Client: My target is the RodZ-like C-terminal domain of a Meiothermus protein, and my design is a 73-residue minibinder.

Target sequence: MLRFEGTSWLRVTDGRTGRTLFEGTVGPGTQQSYPLPVNVRVGNAGAVRAILNGRDLGIMGSPGQVVNRRFE

Starting binder: MSLKELMEEARKNPNGAFNKQMEILRKYIKEKSGKNLSDKEFLKYMNAYFGGILSEDADIDEEAEKIEALINQ

Where is the site?

Consultant: It spans the target's strand residues Ser8, Trp9, Arg11, Glu23 to Val26 and Arg41, plus loop residues Thr7, Gly27, Gly43, Asn44 and Pro63 to Val66. All structures and mutation effects here are computed, not measured.

Client: Take G51K+S55D. The binder's Gly51 and Ser55 only graze target Trp9 and Glu23, with Ser55 also near Arg11. How is binding affected?

Consultant: Very positively, by prediction, so this becomes the working design. Lys51 rests against Glu23, while Asp55 lies on Trp9 and forms a salt bridge with Arg11, though it sits near the like-charged Glu23. Binder Glu56 replaces Asp57 as another Arg11 partner. Matching the target's charges probably helps.

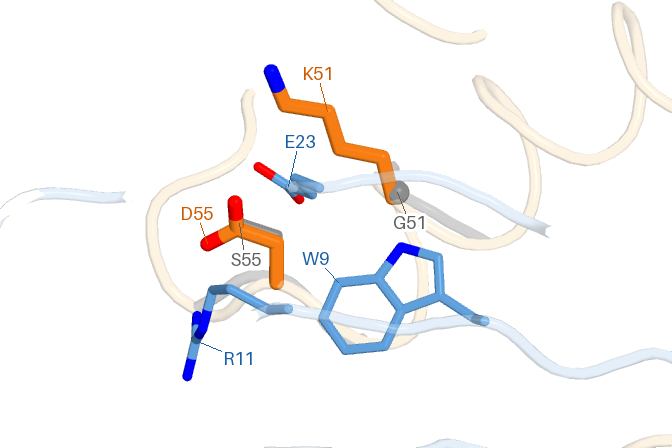
G51K+S55D beside target Trp9, Arg11 and Glu23, with old side chains gray, new ones orange and target residues blue. In every panel, a dashed line is a polar contact in that particular model; a bond that most other predictions lack is treated as absent in the text.

Client: In the binder, Leu54 touches target Trp9 and hydrogen-bonds through its backbone to Arg41, Asp55 pairs with Arg11, and Glu56 with both arginines. What would you expect from L54R+D55E+E56D?

Consultant: Much weaker binding, with no reliable pose. Arg54 would bring positive charge near target Arg41, and resizing the acids may misalign their salt bridges.

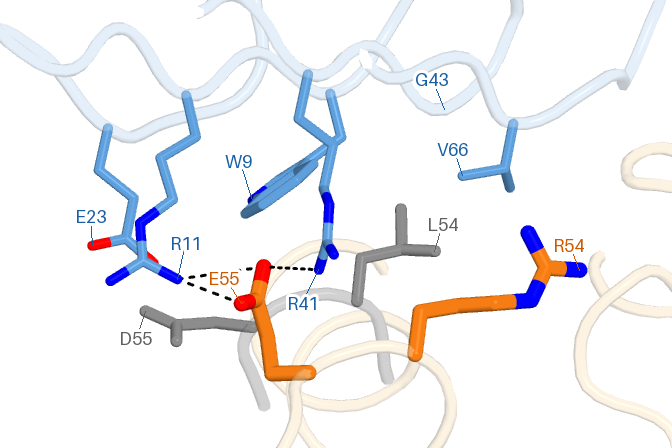
L54R and D55E near target Trp9, Arg11 and Arg41.

Client: Binder Gly16 makes a backbone hydrogen bond with target Gly64, and Leu43 covers target Thr25 and Val26. Is G16A+L43A bad news?

Consultant: Yes, predicted binding falls sharply and the placement becomes uncertain. A methyl group may strain the glycine's loop, or Ala43 may be too short to cover its patch.

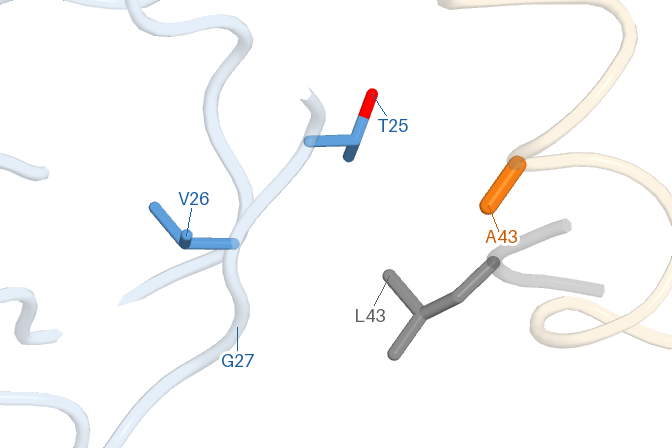
L43A opposite target Thr25, Val26 and Gly27.

Client: Binder Glu9 has no lasting contact, Met46 touches target Thr7 and Thr25, and Asn47 hydrogen-bonds to Thr25's backbone. How does E9I+M46A+N47T affect binding?

Consultant: Positively in the prediction, and all three carry forward. Ala46 loses Thr7 but keeps Thr25, and Thr47 retains the hydrogen bond while meeting target Gly24. Ile9 stays off the interface, and binder Leu54 reaches target Val66. Smaller side chains may seat the helix better against the strand.

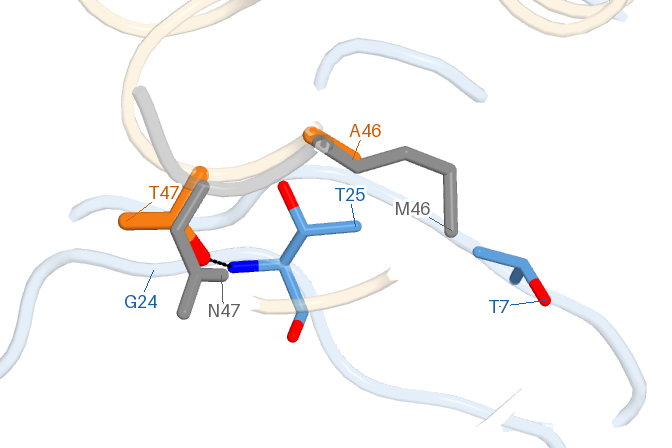
M46A and N47T beside target Thr7, Gly24 and Thr25.

Client: Binder Asn15 leans on target Gln65 and hydrogen-bonds to Val66's backbone, while Glu31 has no regular partner. What do you expect from N15D+E31D?

Consultant: Roughly unchanged binding, so neither is kept. Asp15 loses Gln65 but preserves the hydrogen bond, probably because it resembles asparagine in shape. Asp31 stays clear of the target.

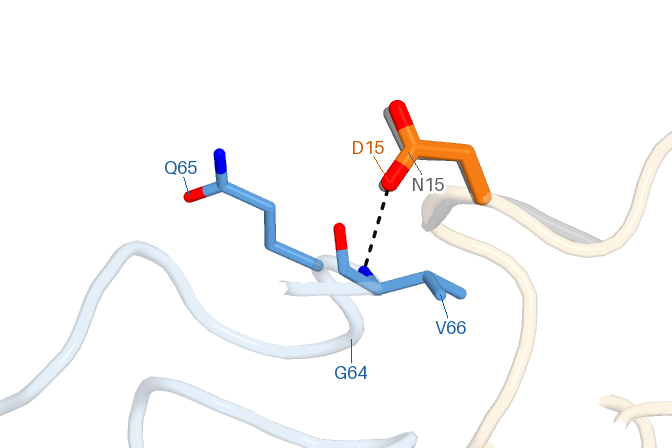
N15D beside target Gly64, Gln65 and Val66.

Client: Binder Phe50 and Leu54 both lie on target Trp9, and Leu54 also on Val66. Is F50M+L54F bad news?

Consultant: Yes, modelled binding weakens. Both still reach Trp9 and Phe54 adds target Gly43, but binder Asn15 loses Gln65 and Thr47 loses Gly24. Methionine may suit the tryptophan less than a ring does, or the bulkier Phe54 may shift the binder.

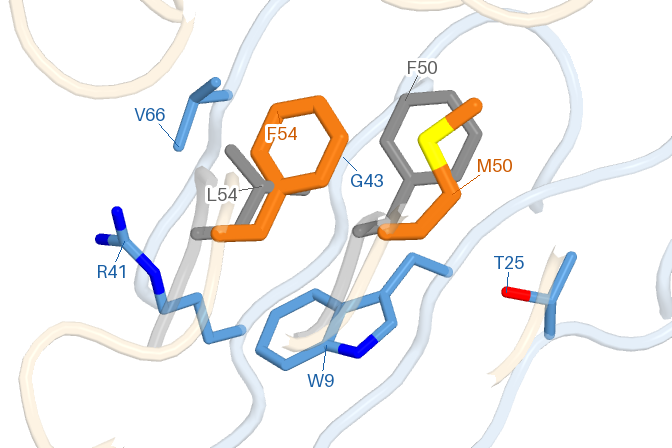
F50M+L54F around target Trp9, Gly43 and Val66.

Client: Binder Asn15 holds target Gln65 and Val66, and Met22 touches target Thr7. How is binding affected by N15I+M22L?

Consultant: Very negatively, as predicted. Leu22 still meets Thr7, but Ile15 merely brushes target Gly64. Its side chain cannot hydrogen-bond, which probably loosens the hold on that loop.

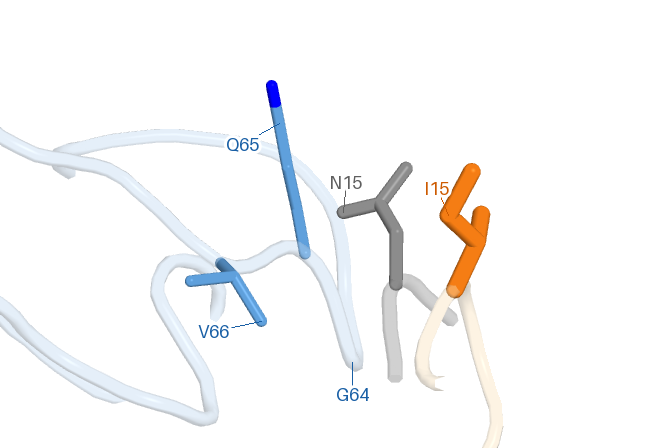
N15I near target Gly64, Gln65 and Val66.

Client: Binder Phe18 nestles among target Thr7, Ser8, Gly43 and Asn44, Thr47 bonds to Thr25, and Leu54 spans Trp9 and Val66. What would F18Y+T47E+L54A do?

Consultant: Expect far weaker binding, without a dependable pose. An added hydroxyl, a charge against the strand and lost hydrophobic bulk could each contribute.

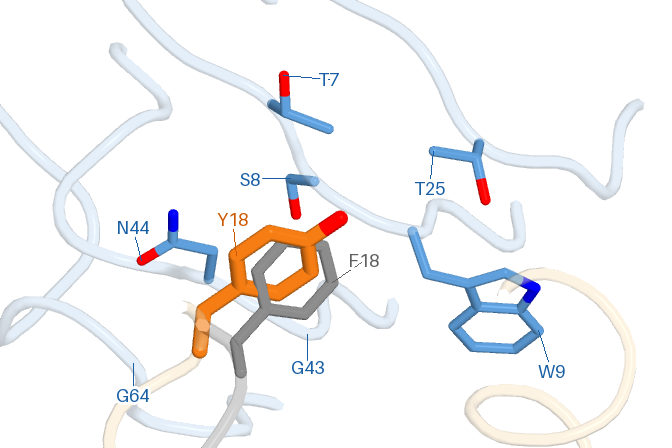
F18Y among target Thr7, Ser8, Gly43 and Asn44.

Client: Binder Leu54 and Asp55 share target Trp9, and Asp55 pairs with Arg11. Is L54A+D55S bad news?

Consultant: Yes, predicted binding drops steeply, and no clear pose emerges. Alanine offers Trp9 less surface and serine cannot form the salt bridge, so two neighboring anchors probably weaken together.

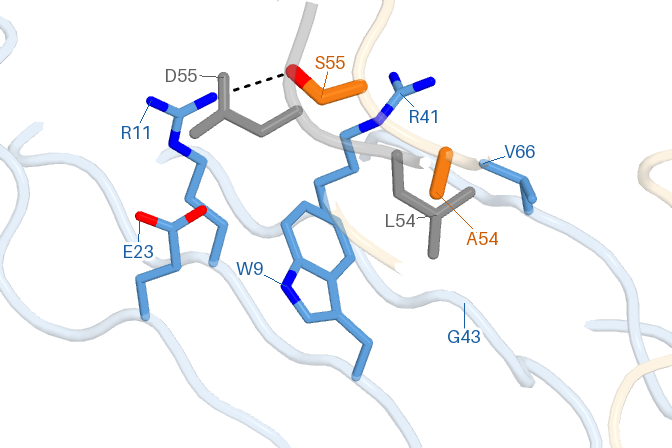
L54A+D55S near target Trp9, Arg11 and Val66.

Client: Binder Ala17 skims target Gly64, and Ala46 sits on target Thr25. How does A17S+A46T affect binding?

Consultant: Negatively, in the prediction. Ser17 still only skims Gly64, while Thr46 adds a hydrogen bond to Thr25. The contacts don't explain the decline, though both residues are less suited to helices than alanine.

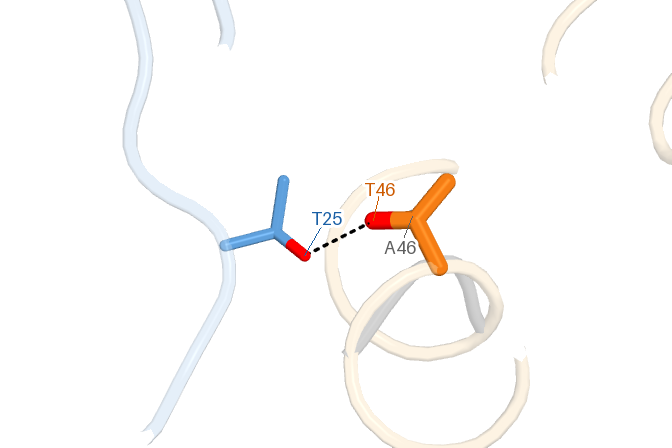
A46T against target Thr25.

Client: Binder Leu43 covers target Thr25 and Val26, Phe50 meets Trp9, and Lys51 meets Glu23. What would you expect from L43E+F50D+K51D?

Consultant: Much weaker binding, with no trustworthy placement. Two hydrophobic contacts become charged and Asp51 would face another acid, all plausible penalties.

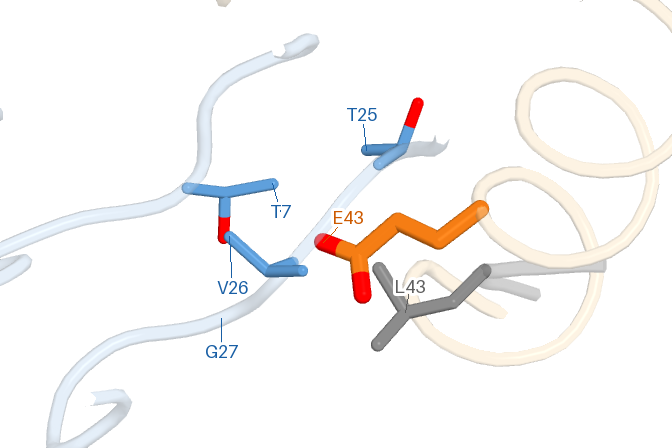
L43E overlaid on the working design's pose, near target Thr25 and Val26.

Client: Binder Leu43 lies on target Thr25 and Val26, Leu54 on Trp9 and Val66, and Asp55 pairs with Arg11. Is L43F+L54A+D55M bad news?

Consultant: Yes, computed binding is far weaker. Phe43 also reaches target Thr7 and Gly27, and Ala54 keeps its partners. But Met55 touches Arg11 without a charge, and binder Glu56 loses its bridge there. Binder Pro14 also leaves Val66, and Ala46 loses its bond to Thr25. The lost charge pairing may outweigh the added packing.

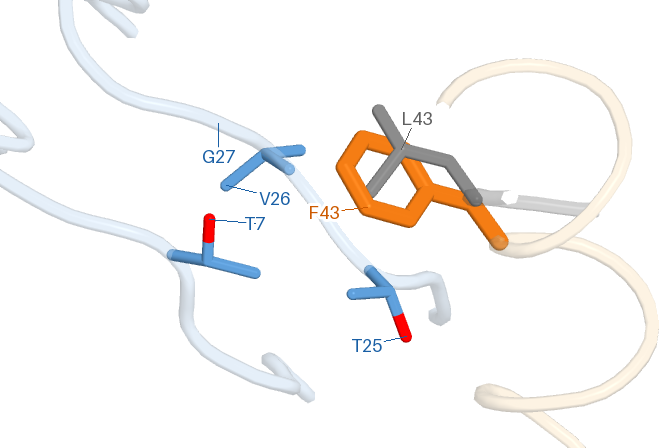
L43F against target Thr7, Thr25, Val26 and Gly27.

Client: Binder Ala46 sits on target Thr25, and Asp55 on Trp9 and Arg11. How is binding affected by A46H+D55Y?

Consultant: Very negatively, by prediction, leaving the pose unresolved. Either ring may crowd the interface, and tyrosine gives up the salt bridge.

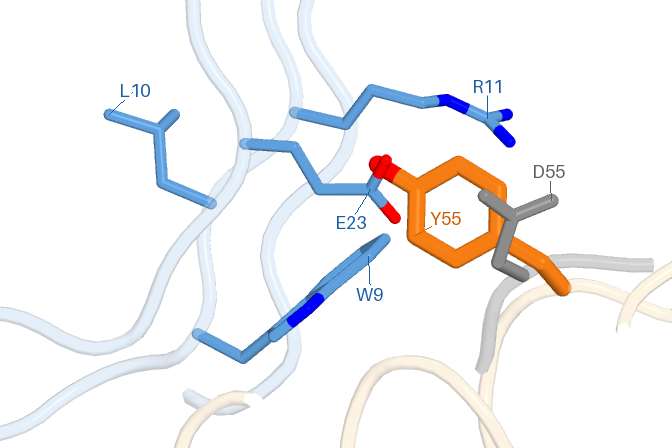
D55Y overlaid on the working design's pose, near target Trp9, Arg11 and Glu23.

Client: Binder Phe18 fits beside target Thr7, Ser8, Gly43 and Asn44, and Glu56 pairs with Arg11 and Arg41. What do you expect from F18H+E56L?

Consultant: Far weaker binding, with no convincing pose. The smaller, more polar histidine may fill that niche poorly, and leucine cannot complement the arginines.

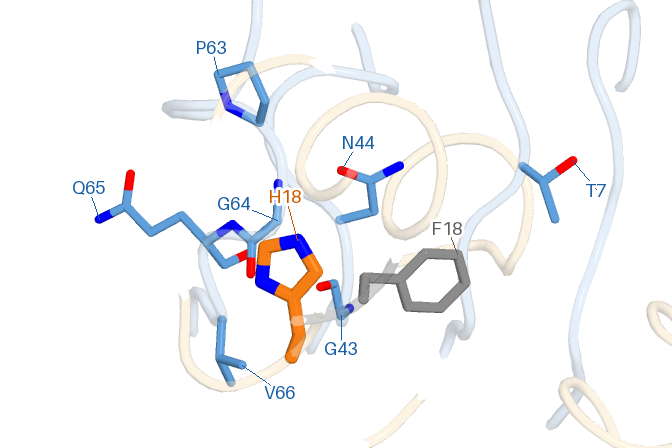
F18H overlaid on the working design's pose, near target Thr7, Gly43 and Asn44.

Client: With binder Leu43 on target Thr25 and Val26, and Glu56 at the target's arginines, is L43E+E56S bad news?

Consultant: Yes, predicted binding is much weaker. Glu43 hardly reaches its patch, Ser56 has no lasting contact, and binder Asp55 slips off Trp9. Both ends of this binding stretch apparently loosen.

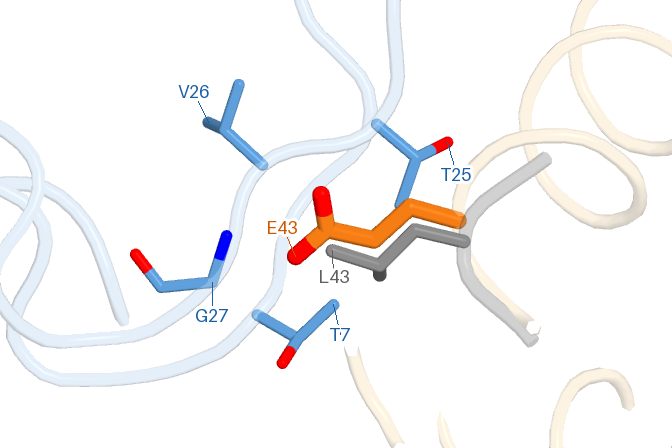
L43E near target Thr25, Val26 and Gly27.

Client: Binder Asn15 touches target Gln65 and bonds to Val66, while Phe42 has no consistent contact. How does N15D+F42L affect binding?

Consultant: Positively, in the prediction, and both are kept. Asp15 retains both contacts and Leu42 stays off the target, so contacts don't explain the gain. N15D makes little difference alongside E31D, which hints at an indirect role for Leu42.

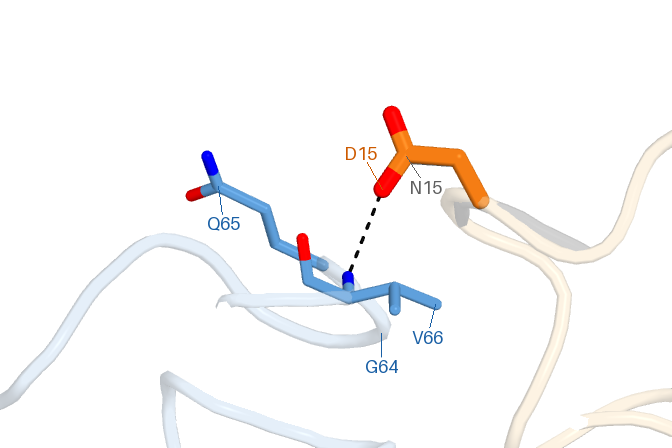
N15D next to target Gly64, Gln65 and Val66.

Client: Which design is best overall?

Consultant: This last mutant, which carries E9I+N15D+F42L+M46A+N47T+G51K+S55D. Its modelled interface is confident, and its predicted binding far exceeds the starting design's.

Final binder: MSLKELMEIARKNPDGAFNKQMEILRKYIKEKSGKNLSDKELLKYATAYFKGILDEDADIDEEAEKIEALINQ

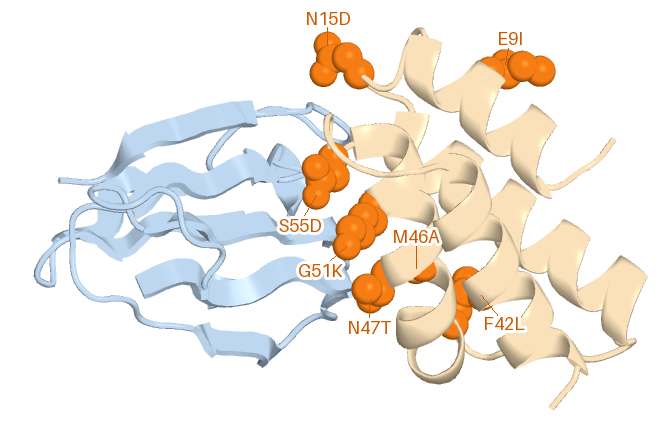
The final complex, with the target pale blue, the binder pale orange and side chains that differ from the start as orange spheres.

Client: What does this target want from a binder?

Consultant: Every mutant combines mutations, so individual preferences are inferences. The predictions favor a hydrophobic core of binder residues: Phe50 and Leu54 on target Trp9, Phe18 in the niche by target Gly43 and Asn44, and Leu43 over target Thr25 and Val26. Beside it, they favor acidic Asp55 and Glu56 facing target Arg11, and Lys51 facing target Glu23.

They also favor small binder residues, Ala46 and Thr47, bonding to target Thr25, and Gly16 with Asp15 or Asn15 bonding to the backbone of the target's Gly64 to Val66 loop. They argue against charging or shrinking the hydrophobic anchors, removing the acids, enlarging binder position 46 or making position 15 hydrophobic.